# Minibinder mutations against ribosomal protein bS6

The target is small ribosomal subunit protein bS6 from an Omnitrophica bacterium.

Target sequence: MKKYEAMFIVKPDMGKDELKKTEDSIGETITKNKGKVEKCEQWGRRRLAYPIKRYMDGEYYLYEFEIEPGSISSITSSYKLNENILRVLVIAREG

Starting binder: SRYLEIILLDSDGNTHTFKVYLKEDGSESPEEIIKKAKKKLEKIPGVDEEEFKQVLKNVLSQL

Backbone model:
């Protein structure tokens, strides 16, 4: 198990229910790969430095979690398939 | 070696992975570490400097 922090940018134009489903999917992907979510922090809607898929802003979420390093490729592959997730930035300390 | 591993999944579905190496004596300020990381991230469009600074500061504060 290794500790990670990840910033997710999701589509800003989702309804309340779809946004909740997206949040749940992010956490479920981690726990499904035997990880543990330590924290989820909403940063709110923020303007993007560059447009992503024509969106000028996005909804920002900071996750802190633990997972086996070998599972990182699995969760990123899952997030790649989620059309509501615009970008994920993951940082781990020391390999 | 001391380093931070950074993984970015961009909007095109590409994954970028790189390491930001840290001095062993811990003499680097957070601002110095952020500048090194930003230099590598400049090749990846759409990375917000303020977003990155906040995530990195959270990581560094837990060290």
């Amino acid at each position: 198990m290794k500790k990670y922090e990840a910033m997710f940018i999701v589509k800003p134009d989702m309804g309340k229910d779809e946004l909740k489903k997206t949040e749940d999917s992010i956490g479920e992907t981690i726990t499904k790969n035997k990880g543990k979510v330590e924290k989820c922090e909403q940063w709110g809607r923020r303007r993007l430095a560059y447009p992503i898929k024509r969106y000028m802003d996005g909804e920002y979420y900071l996750y802190e979690f633990e997972i086996e390093p070998g599972s990182i490729s699995s969760i990123t592959s899952s997030y790649k398939l989620n059309e509501n997730i615009l970008r994920v930035l993951v940082i781990a300390r020391e390999g | 070696s001391r380093y931070l591993e950074i993984i970015l999944l961009d909007s095109d579905g590409n994954t970028h992975t790189f390491k930001v190496y840290l001095k062993e004596d811990g003499s680097e300020s957070p601002e110095e570490i952020i500048k090194k990381a930003k230099k590598k991230l400049e090749k990846i469009p759409g990375v917000d400097e303020e977003e990155f600074k906040q995530v990195l500061k959270n990581v560094l504060s837990q060290l």

Every structure and every effect on binding described here is a computational prediction, not a measurement.

## Histidine in place of Tyr3, glutamate in place of Gln54

Tyr3, in the binder's first strand, pairs backbones with target Glu94 and rests against that residue and Gly95. Gln54, in its second helix, touches target Trp43. Predicted binding after these mutations is about the same, so the starting binder remains the working design. His3 keeps a backbone hydrogen bond without the packing, and Glu54 still meets Trp43.

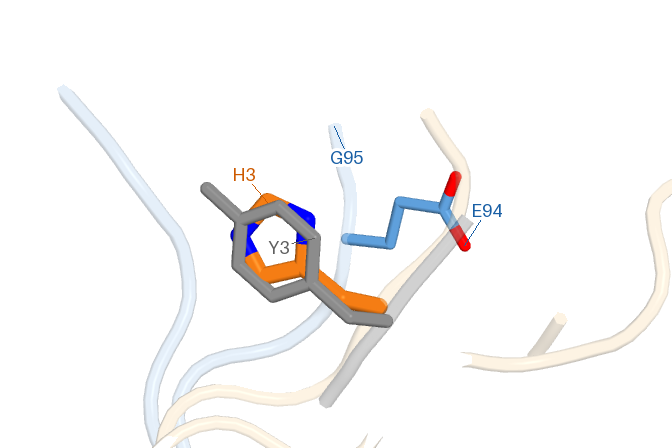
Histidine in place of Tyr3 beside target Glu94 and Gly95, with the old side chain gray, the new one orange and target residues blue. Each close-up shows one of several predicted models, with close polar atoms joined by dashes; the text counts only contacts that most of the models share.

## Histidine in place of Arg2, leucine in place of Tyr3

Arg2 forms a salt bridge with target Glu94, next to Tyr3's contacts, but lies near the like-charged target Arg93. This pair is predicted to roughly match the working design and is not kept. His2 makes no lasting contact, while Leu3 preserves the backbone pairing. Losing an attraction and a repulsion together may cancel out.

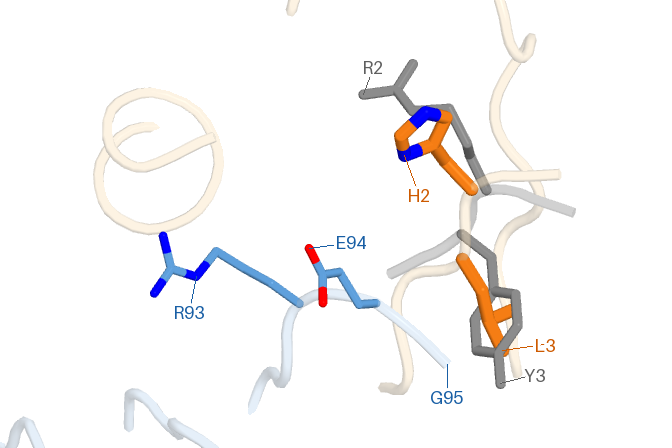
Histidine in place of Arg2 and leucine in place of Tyr3, near target Arg93, Glu94 and Gly95.

## Tryptophan in place of Leu4, leucine in place of Val55

Leu4 lies against target Arg93, and helical Val55 against target Met7 and Ile91. The mutations are expected to leave binding much as it is, and are set aside. Trp4 adds target Ile91 and Leu55 adds target Leu89, but binder Ile6 and Glu51 lose contacts, so the bulk seems only to redistribute packing.

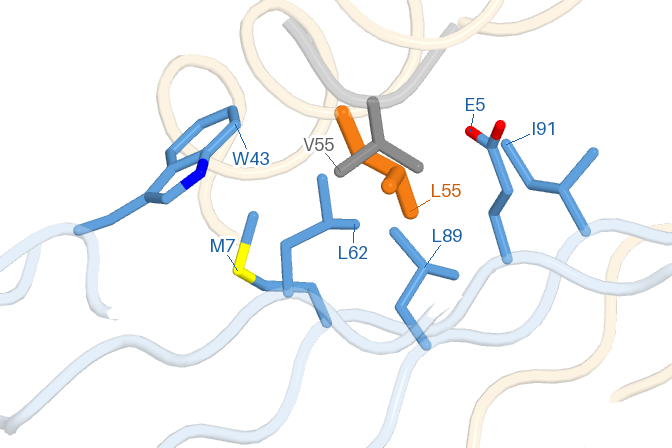
Leucine in place of Val55 among target Met7, Leu89 and Ile91.

## Isoleucine in place of Glu5

Binder Glu5 pairs with target Ala92 through the backbone. In this mutant, modelled recognition of the target improves, making it the working design. Ile5 keeps the pairing and leans on target Glu94. It probably helps by removing a negative charge near that glutamate, and isoleucine also suits a strand.

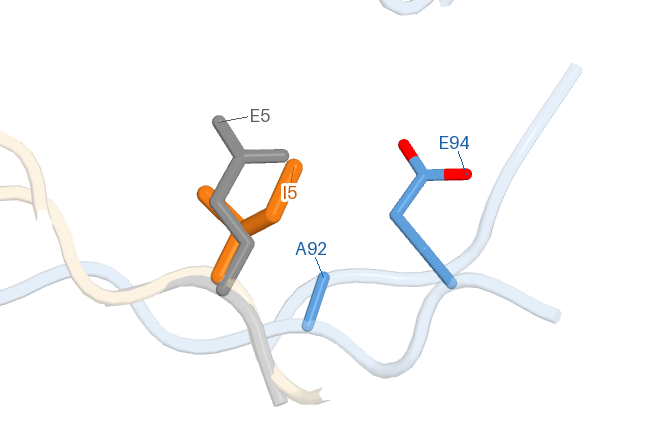
Isoleucine in place of Glu5 near target Ala92 and Glu94.

## Arginine in place of Ile5, glutamine in place of Glu51

Ile5 touches target Ala92 and Glu94. Helical Glu51 meets target Met7 and Tyr60 and forms a salt bridge with target Arg87. Predicted binding after these mutations is weaker, and both are dropped. Arg5 gains a salt bridge to Glu94. Gln51 hydrogen-bonds to Met7's backbone but loses the Arg87 bridge, a plausible cost that this pair cannot isolate.

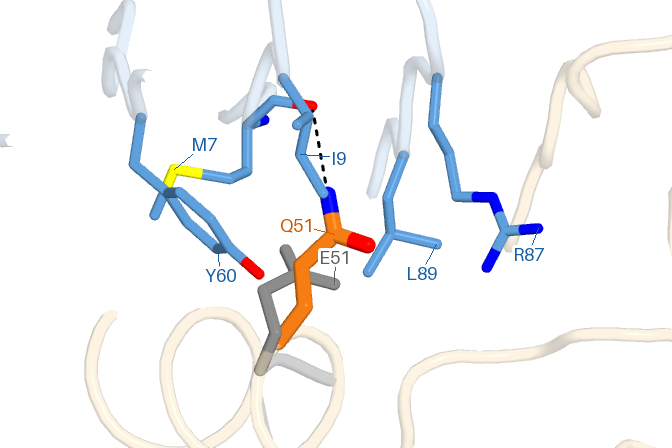
Glutamine in place of Glu51 among target Met7, Tyr60 and Arg87.

## Serine in place of Gly46

Gly46, in a binder loop, only grazes target Tyr50. The mutant is predicted to underperform the working design. Ser46 brushes Tyr50 and target Arg87, while binder Ile5 loses target Glu94. The loop may need a backbone shape that glycine adopts most easily.

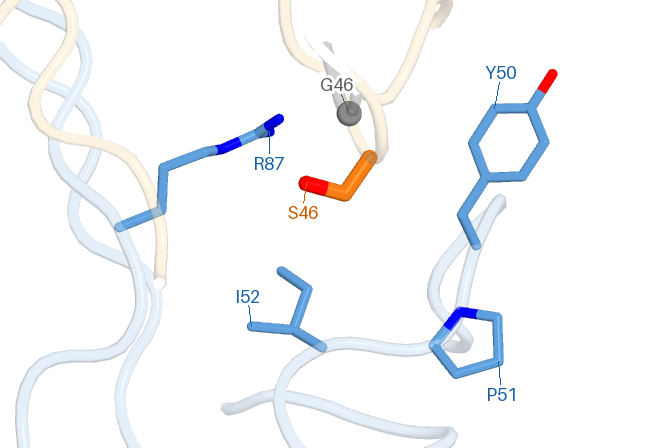
Serine in place of Gly46 near target Tyr50 and Arg87.

## Methionine in place of Tyr3, leucine in place of Gln54

Tyr3 sits against target Glu94, and Gln54 against target Trp43. These mutations are expected to weaken binding and are not kept. Both contacts survive and Leu54 adds target Arg46, though binder Glu51 loses target Met7. The contacts offer no clear explanation.

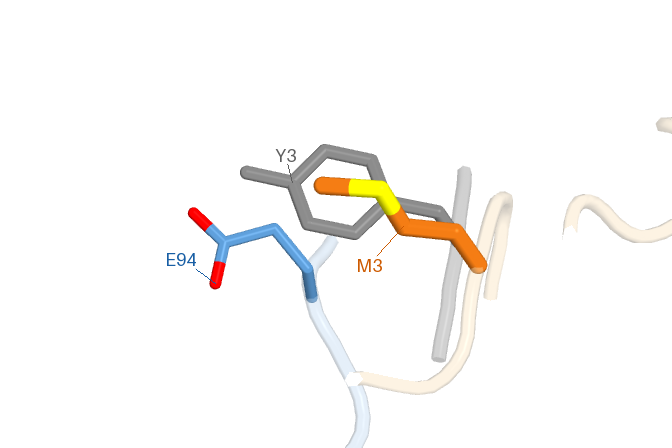
Methionine in place of Tyr3 beside target Glu94.

## Tyrosine in place of Leu8

Leu8, in the first strand, nestles against target Arg87 and Leu89. Modelled recognition by this mutant is far poorer than by the working design. Tyr8 retains both neighbours and even hydrogen-bonds to Arg87, so the ring may simply fit this site badly.

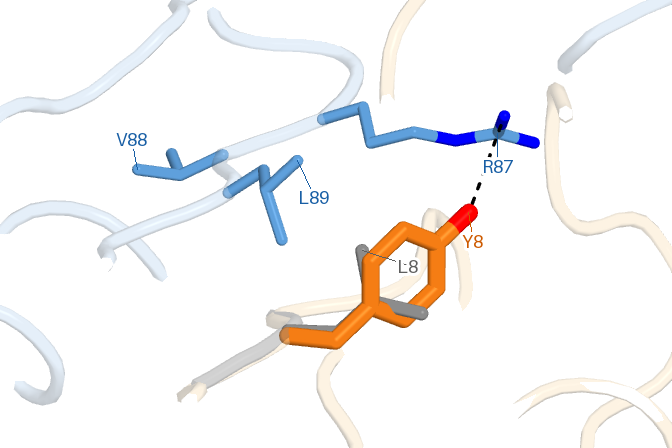
Tyrosine in place of Leu8 beside target Arg87 and Leu89.

## Isoleucine in place of Leu60

Leu60, in the second helix, has no persistent contact with the target. Predicted binding after this mutation is stronger, and the mutant becomes the working design. Ile60 also stays clear of the target, but binder Val55 now touches target Glu5 and binder Asn58 hydrogen-bonds to it. The effect is probably indirect, through the seating of the helix.

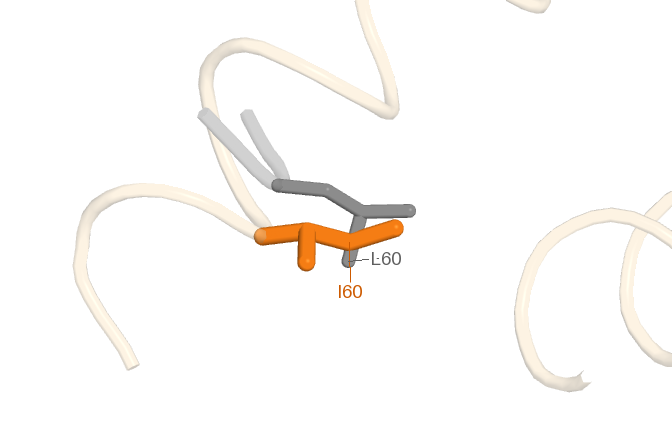
Isoleucine in place of Leu60, with no target residue close enough to draw.

## Isoleucine in place of Leu8

Leu8 still lies against target Arg87 and Leu89. The mutant is predicted to fall far short of the working design. Ile8 touches the same pair, but binder Pro45, Asp48 and Phe52 lose contacts. Together with the tyrosine result, this suggests that leucine's shape matters beyond its hydrophobicity.

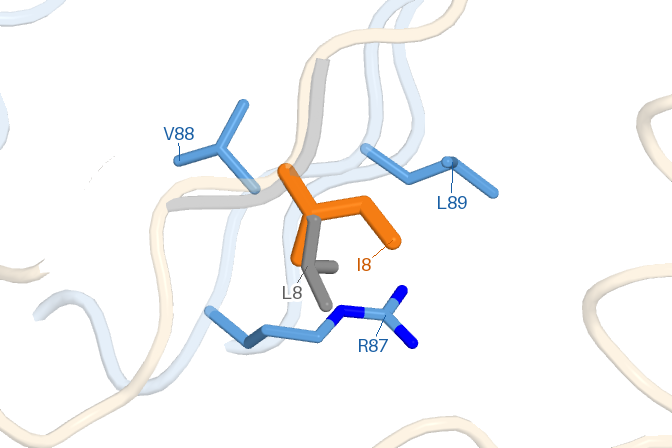
Isoleucine in place of Leu8 beside target Arg87 and Leu89.

## Aspartate in place of Glu51

Glu51 reaches target Met7, Tyr60 and Arg87. The mutation is expected to weaken binding greatly and is discarded. Asp51 loses all three, hydrogen-bonding to the backbone of target Ala49 in a shifted pose. Although the charge is unchanged, the shorter side chain apparently cannot span the gap.

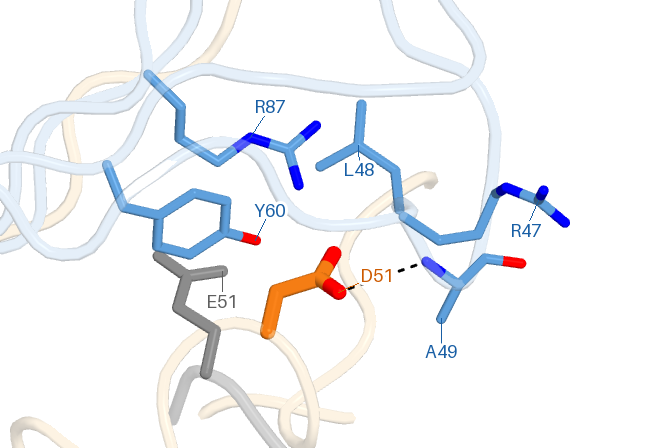
Aspartate in place of Glu51 near target Ala49, Tyr60 and Arg87, with the old binder laid onto the new pose.

## Isoleucine in place of Leu9

Leu9 pairs backbones with target Val88 and fits among that residue, Tyr79 and Lys80. In this mutant, modelled recognition is poorer than in the working design. Ile9 trades Tyr79 for target Thr76, and binder Gly13 loses its hydrogen bond to Lys80. Branching nearer the backbone probably fills this pocket less well.

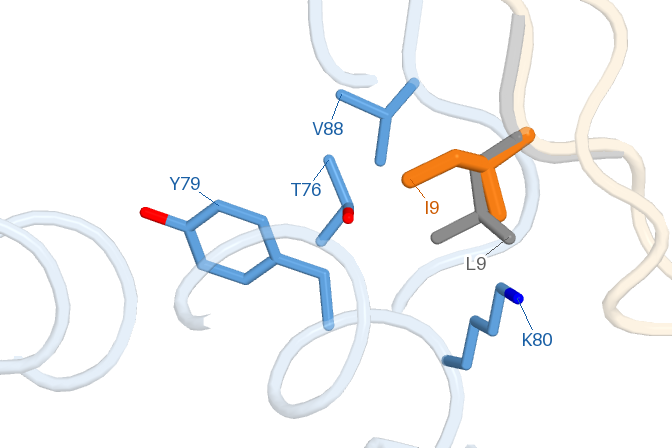
Isoleucine in place of Leu9 among target Thr76, Tyr79, Lys80 and Val88.

## Leucine in place of Ile7, glutamine in place of Val47

Ile7 pairs backbones with target Val90, while loop residue Val47 skims target Ala49, Arg87 and Leu89. Predicted binding after these mutations is much weaker, and neither is kept. Leu7 adds packing against Val90, but Gln47 leaves Leu89, and binder Ser11 loses its pairing with target Leu86. Either mutation could be responsible.

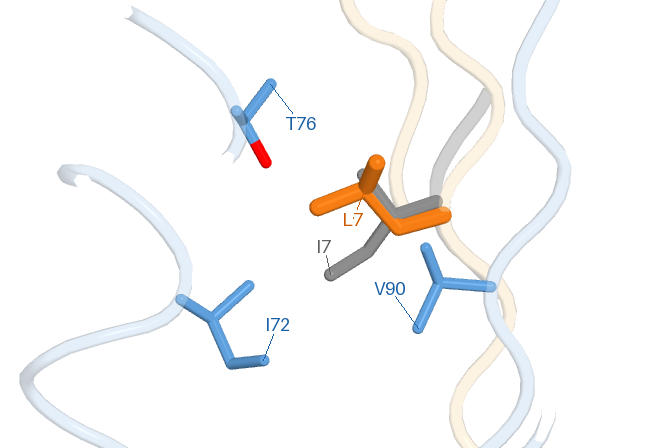
Leucine in place of Ile7 near target Ile72, Thr76 and Val90.

## Valine in place of Ser11, methionine in place of Gly46

Loop residue Ser11 touches target Lys53 and pairs with target Leu86, and Gly46's backbone hydrogen-bonds to target Arg87. This pair is predicted to underperform the working design by a wide margin. Val11 meets target Ile52 instead, Met46 makes only glancing contacts, and both hydrogen bonds disappear. These loops may need small residues.

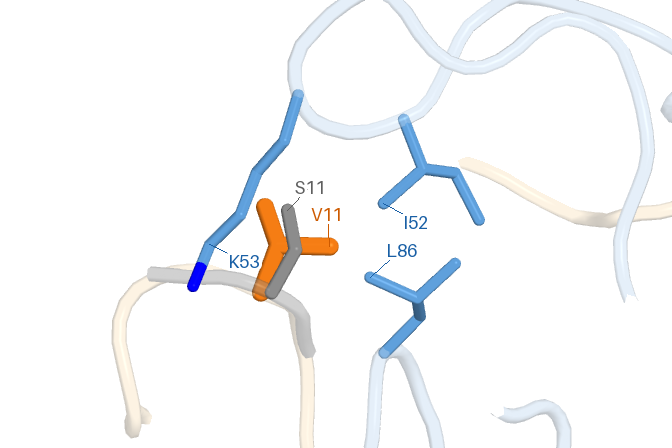
Valine in place of Ser11 near target Ile52, Lys53 and Leu86.

## Tryptophan in place of both Ser11 and Val59

Ser11 contacts target Lys53 and Leu86, and helical Val59 sits against target Glu5, Ile91 and Ala92. The mutations are expected to weaken binding sharply and are dropped. Trp11, like Val11, moves to target Ile52 and loses the Leu86 pairing. Trp59 keeps valine's neighbours, but either large ring could disturb the fit.

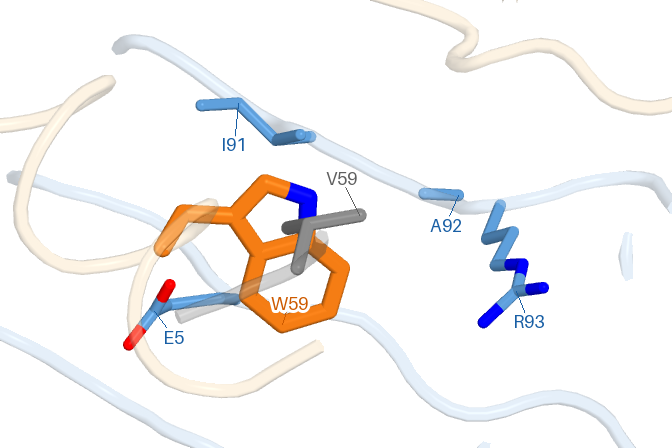
Tryptophan in place of Val59 beside target Glu5, Ile91 and Ala92.

## Methionine in place of Phe52

Phe52, in the second helix, rests on target Ile91. Modelled recognition by this mutant is poorer than by the working design. Met52 only brushes Ile91 and target Leu89, suggesting that a flexible chain covers this hydrophobic patch less well than a ring.

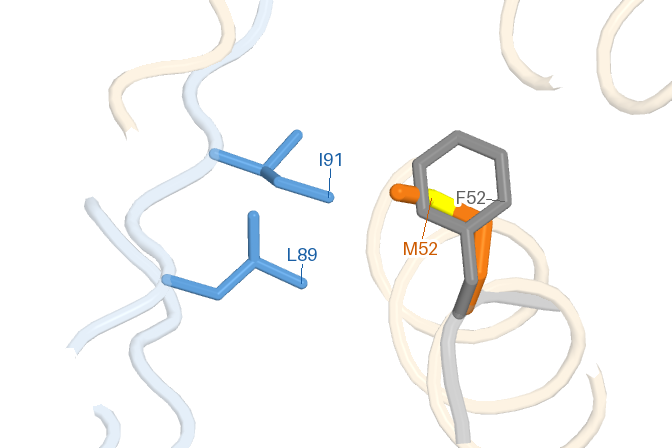
Methionine in place of Phe52 near target Leu89 and Ile91.

## Leucine in place of Val59

Val59 touches target Glu5, Ile91 and Ala92. Predicted binding after this mutation is far weaker, so valine stays. Leu59 meets the same residues, but binder Val55 loses target Glu5 and binder Pro45 loses target Tyr50. As may be true of tryptophan, the extra bulk probably unseats the helix.

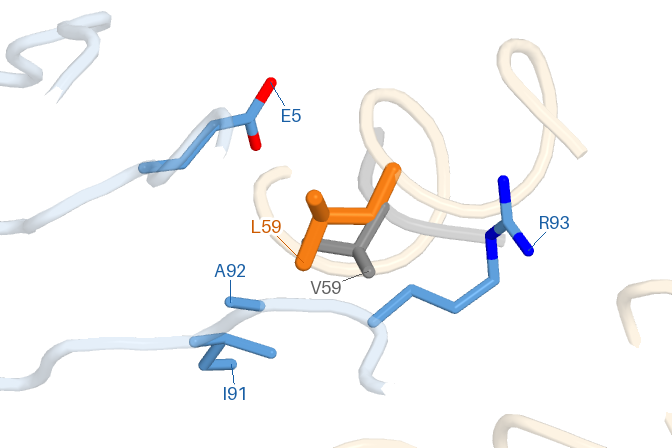
Leucine in place of Val59 beside target Glu5, Ile91 and Ala92.

## Arginine in place of Ile5, phenylalanine in place of Asp48

Ile5 lies against target Ala92 and Glu94, and loop residue Asp48 forms a salt bridge with target Arg46. This pair is predicted to outperform the working design and is adopted. Arg5 again bridges to Glu94, while Phe48 holds no regular contact. Binder Val47 gains target Leu89, binder Glu49 takes over the bridge to target Arg87, and binder Glu51 turns to Arg46. Both the new charge pair and this rearrangement could contribute. Arg5 also appeared in a weaker mutant, so it cannot be credited alone.

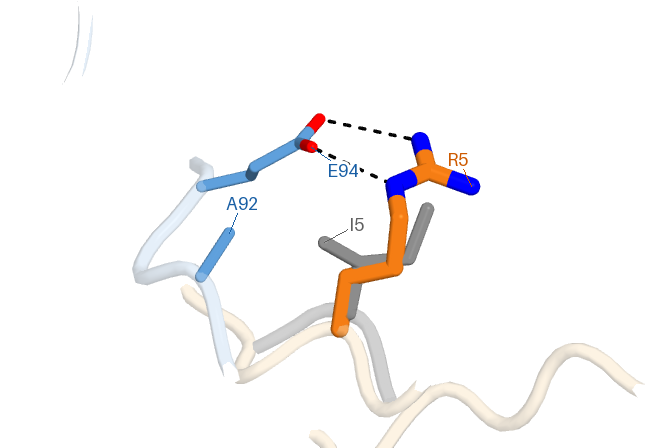
Arginine in place of Ile5 near target Ala92 and Glu94.

## What the target wants from a binder

The best design carries Arg5, Phe48 and Ile60. It is predicted to bind far better than the starting binder, with a confidently modelled interface.

Final binder: SRYLRIILLDSDGNTHTFKVYLKEDGSESPEEIIKKAKKKLEKIPGVFEEEFKQVLKNVISQL

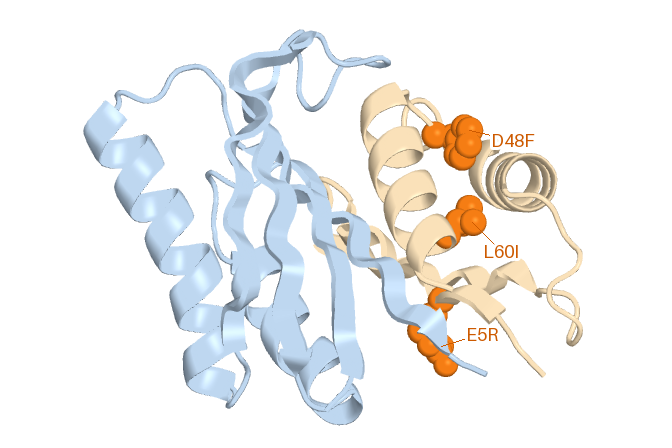
The final complex, with the target pale blue, the binder pale orange and side chains that differ from the start as orange spheres.

The predictions favor a binder strand running along the target's edge, with binder residues 3, 5, 7, 9 and 11 pairing to target Glu94, Ala92, Val90, Val88 and Leu86. They prefer leucine at binder position 8, against target Arg87 and Leu89, and at position 9, against target Tyr79 and Lys80. Position 5, near target Glu94, does better with isoleucine than glutamate, and takes arginine alongside Phe48.

In the binder's helix, they favor aromatic Phe52 and compact Val59 over target Ile91, with Ile60 as indirect support. Position 51 appears to need glutamate's reach and perhaps its charge, facing target Tyr60 and the nearby arginines. Binder positions 2, 3, 4, 54 and 55 tolerate some changes, though these were tested only in pairs.

The predictions argue against replacing Gly46, shortening Glu51 or enlarging Val59 and, less certainly, against putting bulk at Ser11. Even swapping leucine for isoleucine is costly at positions 8 and 9, where shape seems to matter more than additional contacts.